Designing a minibinder against an archaeal esterase

An exposed β-strand poses two chemical problems for a binder: its backbone needs hydrogen-bond partners, and its side chains, alternating between the two faces of the sheet, need compatible neighbours. The site on this archaeal esterase offered such a strand, with charged and polar groups on one face and mostly hydrophobic ones, beside a helix, on the other.

Target sequence: MREHTSHFRVGFGDTDSTGRVYFPVYVRWIDEAFIEMLRLAGVTFKPDGGLRVDDETLGVTFVIGEYSCRIESPSTYDDQILVRVHVEEVRKKVLRVEALISTPAQDLILAKGGITYVCVDMSSGKSAEIPDKILSRIL

Starting 66-residue minibinder: MDEAKALRLARKAIREAAANPDADEMESEEDGYRIIVERYKGGYLAVVIDPDGKAFEYYAAYYDED

Here is the predicted structure of the unmutated complex.
């Protein structure tokens, strides 16, 4: 599974004093959409952050290494938005996810951005190669 | 928006925030850009607002106490 679209509704906890979506919400939306994409492909997180493929624990996790996002139009309380994520690039230890954030009718682009994830070995805390069992599920 | 300039300003502001670990949030202005940096997860989230009001967000998990 190489792409996924998640639906979110802007809550009061998502807005700042101007009534617009608070900046950390965008990275949260992209990250949550990617996590759901993984779940639908049978790749899940344990509570400690460790990844599983089906029932098999792999001893690695994904962490956010870098994020960027250009906000084209603001969003406000009770707006519904679509977050489409896709796997843009896979390197040995790194996964780039790009995101398009739009209105439900997809007639207005609200934001464009992405997250670079780093695969980390949980026992050493160092970057590690992405397991082939994960790659086979998201490519 | 000039995304390359916004990225340079964001990275600069993150370094300045990392050099001042007592501040939870910092604001600055440069060339009509407004830059806001705050702690987020294990790093810093920067928001750069250009003179036209367009926003660019940037986060890196790495930050340096150099």
């Amino acid at each position: 599974m190489r792409e996924h679209t998640s639906h979110f509704r802007v809550g009061f906890g998502d807005t700042d004093s101007t009534g617009r979506v608070y900046f950390p919400v965008y990275v949260r939306w992209i990250d949550e959409a990617f996590i759901e994409m993984l779940r639908l492909a049978g790749v899940t997180f344990k509570p400690d952050g460790g990844l599983r493929v089906d029932d098999e624990t792999l001893g690695v996790t994904f962490v956010i290494g870098e994020y960027s996002c250009r906000i084209e139009s603001p969003s406000t309380y009770d707006d519904q938005i679509l977050v489409r994520v896709h796997v843009e690039e896979v390197r040995k230890k790194v996964l780039r996810v790009e995101a398009l954030i739009s209105t439900p009718a997809q007639d207005l682009i609200l934001a464009k951005g992405g997250i670079t994830y780093v695969c980390v070995d949980m026992s050493s805390g160092k970057s590690a190669e992405i397991p082939d069992k994960i790659l086979s599920r998201i490519l | 928006m000039d995304e390359a300039k916004a990225l340079r300003l964001a990275r600069k502001a993150i370094r300045e925030a990392a050099a001042n670990p007592d501040a939870d949030e910092m604001e600055s202005e440069e060339d009509g850009y407004r830059i806001i940096v705050e702690r987020y997860k294990g790093g810093y989230l920067a928001v750069v607002i250009d003179p036209d009001g367009k926003a660019f967000e940037y986060y890196a998990a790495y930050y340096d106490e150099d």

All structures and binding outcomes here were computed, not measured. The starting design, the first baseline, paired its fourth strand with the target strand from Gly65 to Ile71. Each mutant was made from the current baseline, and its changes were carried forward only if predicted binding improved.

1. The predicted verdict on L45V/A55G/E57R/Y58W was a greatly impaired binder. In the baseline, binder Leu45 and Glu57 had both rested against target Phe23 and Tyr67, Ala55 had paired with target Ile71, and Tyr58 had hydrogen-bonded to target Glu66. The mutant could not be placed reliably. Lost packing and a flexible glycine in the pairing strand were plausible causes.

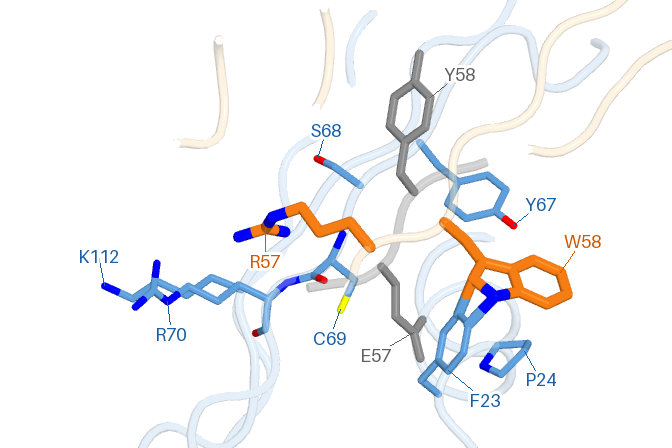
E57R/Y58W near target Phe23, Tyr67 and Arg70, with old side chains gray, new ones orange and target residues blue. In every panel, a dashed line is a polar contact in that particular model; the description keeps to bonds found in a majority of the models.

2. With F56T/Y58E, predicted binding deteriorated sharply. Binder Phe56 had covered target Ser68 and Arg70, and threonine offered less surface. Glutamate replaced the tyrosine bonded to target Glu66, probably setting two negative charges together, although no dependable pose emerged to show this.

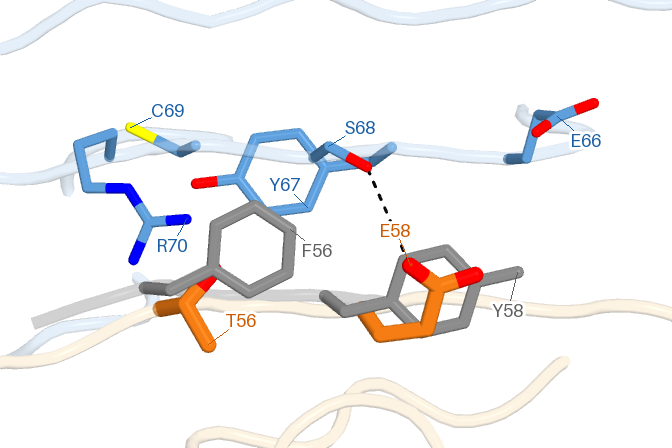
F56T/Y58E beside the target strand from Glu66 to Arg70.

3. Y58R/A60L weakened modelled binding. Arginine might have complemented target Glu66, the partner of binder Tyr58, while leucine added bulk where Ala60 had only grazed target Gly65 and Glu66. The docking was uncertain, and the old contacts did not explain the loss.

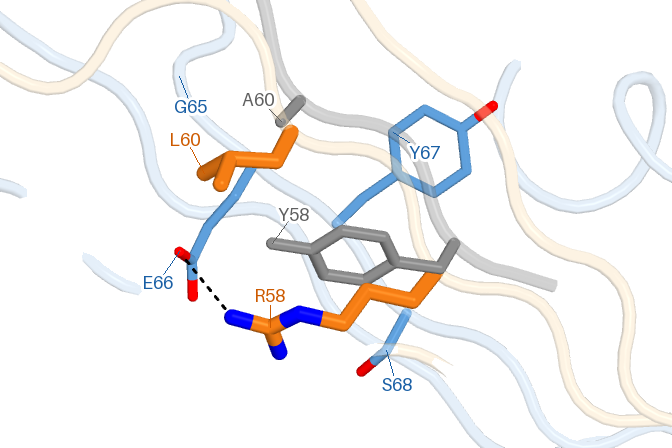
Y58R/A60L with target Gly65, Glu66, Tyr67 and Ser68.

4. E3R/A55F was predicted to make the design bind worse. Binder Glu3 had formed a salt bridge with target Arg70, and Ala55 had sat against target Ile71. The mutant's position was unresolved, but repulsion between arginines or crowding by the new ring could have contributed.

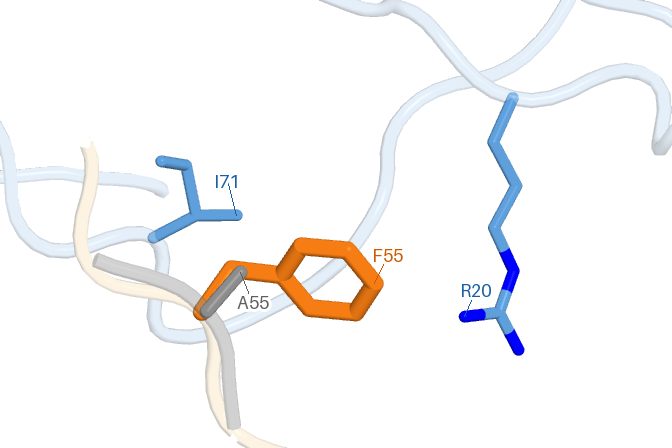
A55F with target Arg20 and Ile71.

5. Computed affinity for R11D/F56N was severely compromised. Aspartate reversed the charge of binder Arg11, which had bridged to target Glu66, and asparagine removed the ring lying over target Ser68 and Arg70. Either could have disrupted the polar face; no trustworthy complex was obtained.

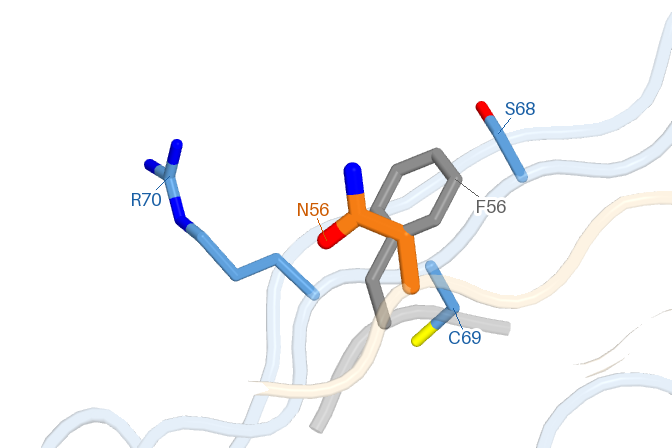
F56N with target Ser68, Cys69 and Arg70.

6. V47G/E57D/Y59R/A60S was modelled as a much poorer binder, without a settled pose. Binder Val47, Glu57 and Tyr59 had together covered target Phe23, Ile64, Tyr67 and Ile71, whereas Ala60 made little contact. Smaller or charged replacements presumably suited this hydrophobic surface badly.

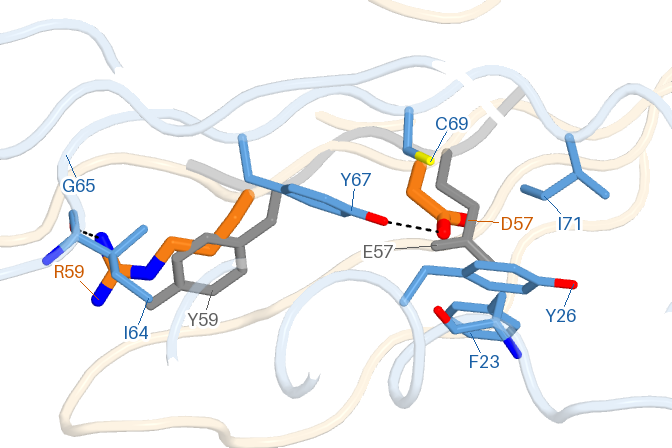
E57D/Y59R among target Phe23, Ile64, Tyr67 and Ile71.

7. For K54A/Y59W, expected binding declined relative to the baseline. Binder Lys54 had hydrogen-bonded to the backbone of target Glu72, and Tyr59 had leaned on target Ile64 and Tyr67. With both changed and no reliable placement, losing the lysine could not be separated from enlarging the ring.

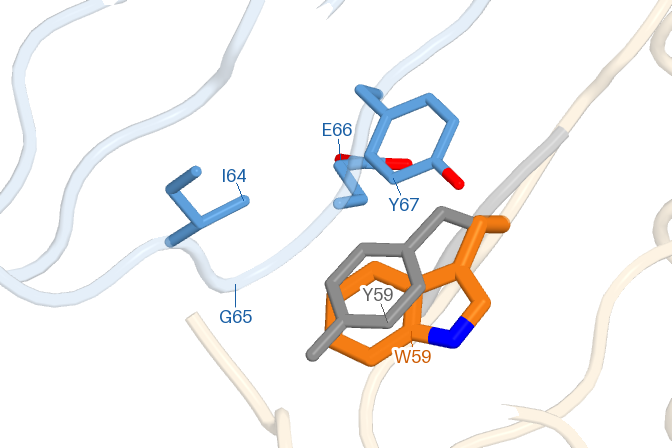
Y59W beside the target strand from Ile64 to Tyr67.

8. E38D/Y40P greatly weakened predicted binding and left the pose in doubt. Binder Glu38 had hydrogen-bonded to target Tyr22, and Tyr40 had touched target Pro24 and Val27. Aspartate had less reach, and proline, lacking an amide hydrogen, may have distorted the binder's second strand.

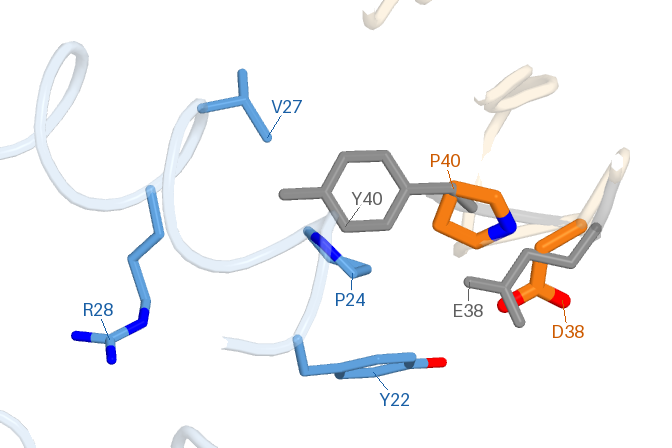
E38D/Y40P laid onto the earlier pose, near target Tyr22, Pro24 and Val27.

9. F56M/E57D made the design bind far worse in the prediction, with no convincing arrangement. Methionine removed the flat ring over target Ser68 and Arg70. Aspartate, one methylene shorter than binder Glu57, probably struggled to reproduce its hydrogen bond to target Tyr67 and its packing against Phe23 and Ile71.

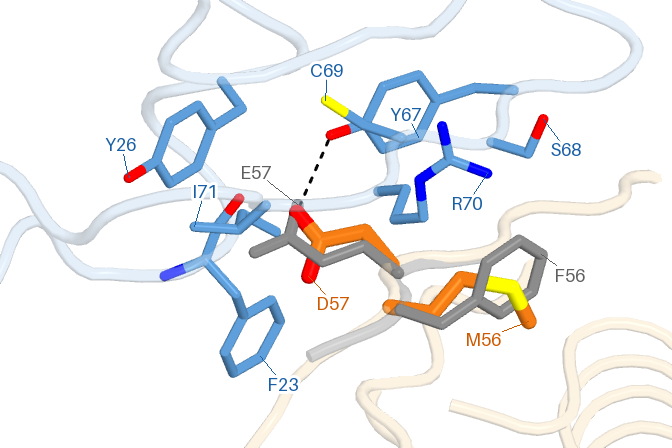
F56M/E57D with target Phe23, Tyr67, Ser68 and Arg70.

10. Predicted affinity for E3R/R11Y/A60R/A61V was heavily compromised. The changes removed the salt-bridge partners of target Arg70 and Glu66 and added bulk where binder Ala61 had paired with target Gly65. The complex was poorly defined, so charge and crowding both remained possible explanations.

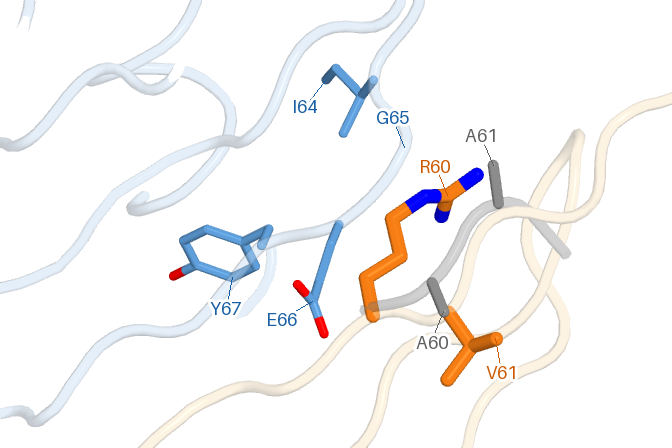
A60R/A61V laid onto the earlier pose, beside target Ile64 to Tyr67.

11. The predicted verdict on E16Q/E57L/Y59W/A60T was an improved binder, which became the baseline. Binder Leu57 kept the backbone bond to target Cys69 and met Phe23 and Pro24, giving up glutamate's contacts with Tyr67 and Ile71. Binder Trp59 retained tyrosine's contacts and spread over target Gly65 and Glu66. Binder Gln16 made no steady contact and Thr60 very little, while Tyr62 gained target Gly65 and Val118. Removing a charge from the hydrophobic face plausibly helped. Y59W had also appeared in mutant 7, so it did not guarantee a gain.

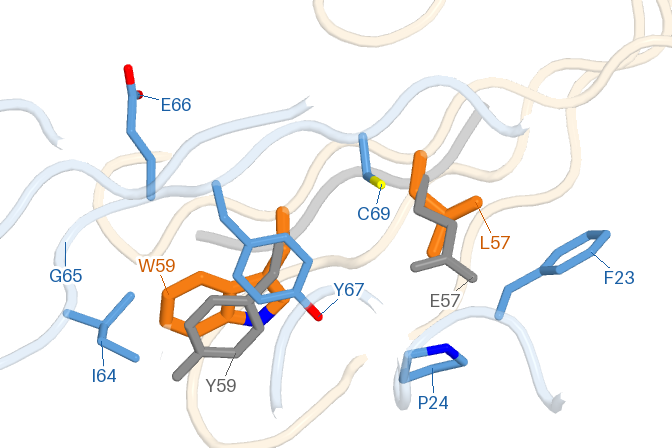
E57L/Y59W with target Phe23, Pro24, Ile64 and Tyr67.

12. With Y58K/D64Y, predicted binding improved greatly, and both changes were carried forward. Binder Lys58 replaced a hydrogen bond to target Glu66 with a salt bridge. Binder Tyr64 lay against target Gly65, Glu66 and Val118, where aspartate had made no lasting contact. Better charge matching and added aromatic surface could both have helped, though a cation at position 58 had not sufficed in mutant 3.

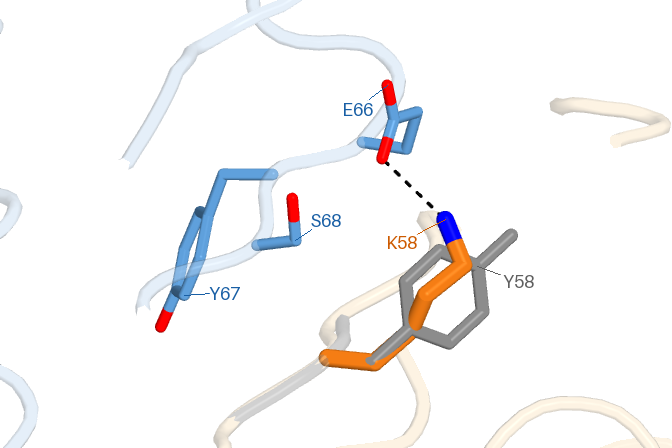
Y58K with target Glu66, Tyr67 and Ser68.

13. A55K/Y64L sharply weakened computed binding. Binder Lys55 still paired with the backbone of target Ile71 but lost alanine's contact with Phe23. Binder Leu64 reached only target Gly65, losing Glu66 and Val118. Packing thus thinned at both ends of the paired strand, a likely cause of the decline.

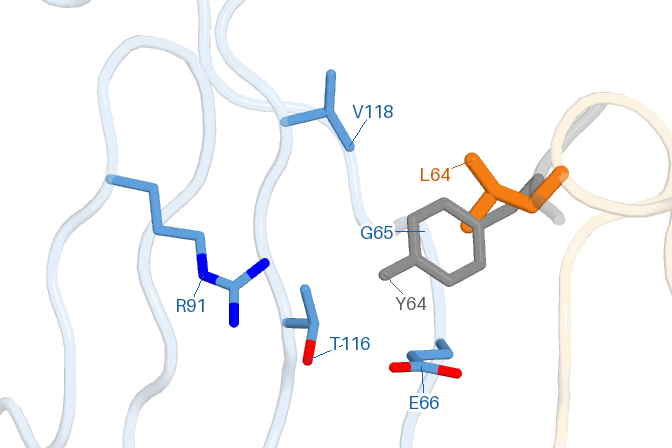
Y64L with target Gly65, Glu66 and Val118.

14. M1Y/L57W was expected to make the design bind much worse. Binder Tyr1 touched target Arg70 as methionine had. Binder Trp57 kept target Phe23 and the Cys69 backbone bond but lost Pro24 and Ile71, and binder Val47 and Ala55 came away from Phe23. The indole may have been too large for this cluster.

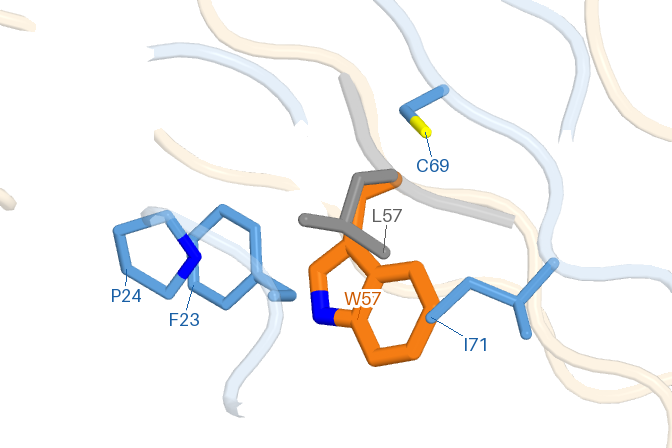
L57W among target Phe23, Pro24, Cys69 and Ile71.

15. Modelled affinity for E3Q/L45Y/F56M/Y64L was severely compromised. Binder Gln3 lost the salt bridge to target Arg70, and Met56 kept Arg70 but lost Ser68 and Cys69. Binder Leu64 again met only target Gly65, and position 45 stayed marginal. These losses probably added up, but none was isolated.

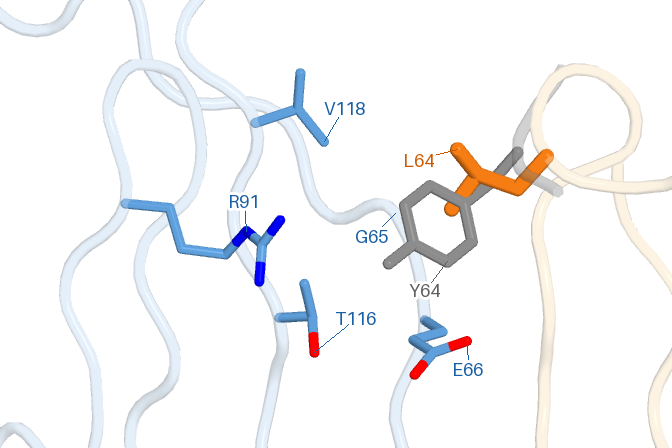
Y64L near target Gly65, Glu66, Thr116 and Val118.

16. W59S/Y64L gave a greatly impaired binder in the prediction, with no credible placement. Binder Trp59 had spanned target Ile64 to Tyr67, and Tyr64 had extended that cover to target Val118. Removing both rings probably left too little buried surface at this end.

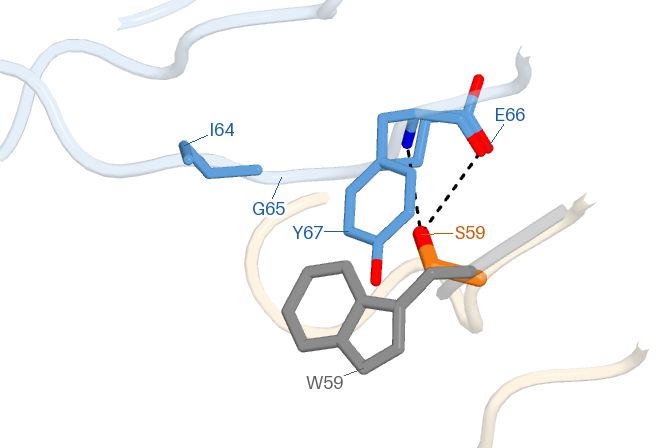
W59S beside target Ile64, Gly65, Glu66 and Tyr67.

17. With Y40E/Y62D, predicted binding improved, giving a new baseline. Binder Glu40 gave up tyrosine's contact with target Pro24, and position 62 had no steady contact before or after. Binder Leu45 regained target Tyr67, while Leu57 lost target Ile71. These contacts did not explain the gain.

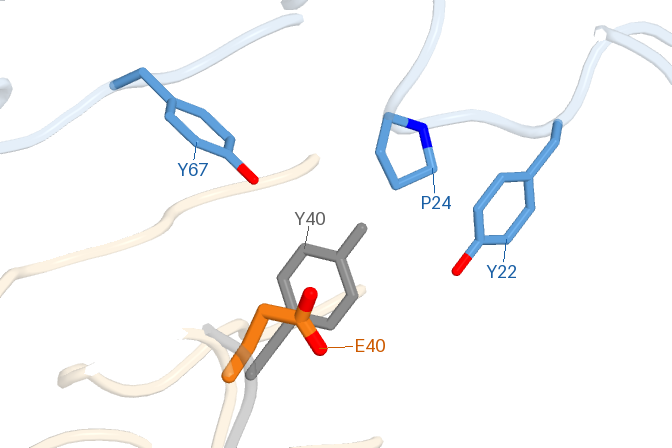
Y40E with target Tyr22, Pro24 and Tyr67.

18. I35V/D66N weakened predicted binding. Neither isoleucine nor valine at binder position 35 held a target contact. Asparagine removed the negative charge of binder Asp66 near target Glu66, which might have been expected to help, so the interface offered no clear reason for the loss.

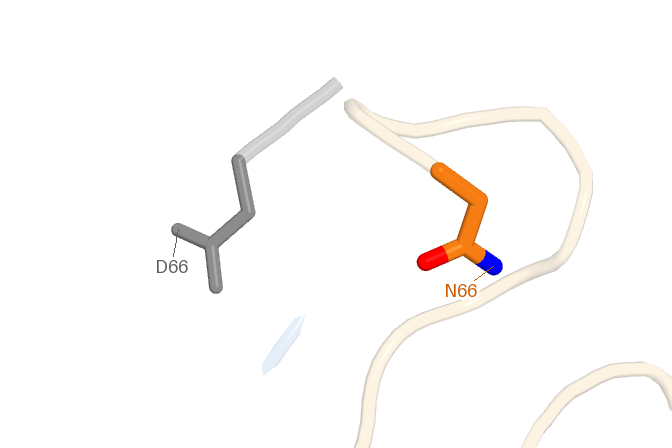
D66N, with the old binder laid onto the new pose and no target residue close enough to draw.

Mutant 17 was the best design overall and was predicted to bind far better than the start. It carried E16Q/Y40E/E57L/Y58K/Y59W/A60T/Y62D/D64Y.

Final sequence: MDEAKALRLARKAIRQAAANPDADEMESEEDGYRIIVEREKGGYLAVVIDPDGKAFLKWTADYYED

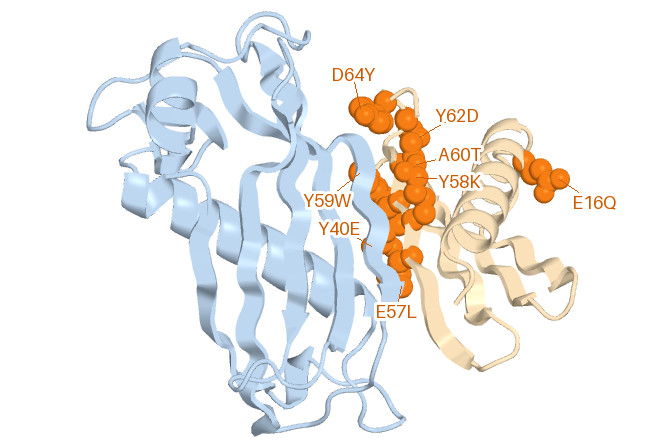
The final complex, with the target pale blue, the binder pale orange and side chains differing from the start as orange spheres.

The predictions favored an interface built on strand pairing, with binder positions 55, 57, 59 and 61 bonded to the backbones of target Ile71, Cys69, Tyr67 and Gly65. On the hydrophobic face, they favored a small Ala55 and medium-sized Val47 and Leu57 around target Phe23, with a broad aromatic at 59 over target Ile64 and Tyr67. On the polar face, they favored opposite charges accompanied by rings: binder Glu3 and Phe56 at target Arg70, and binder Lys58 and Tyr64 at target Glu66, with that tyrosine also reaching Thr116 and Val118.

Because changes always came in groups, these preferences remained inferences. The predictions disfavored mutants that removed the rings at binder positions 56, 59 or 64, enlarged Ala55, put aspartate, arginine or tryptophan at 57, lost the acid at 3, or introduced glycine or proline into the strands.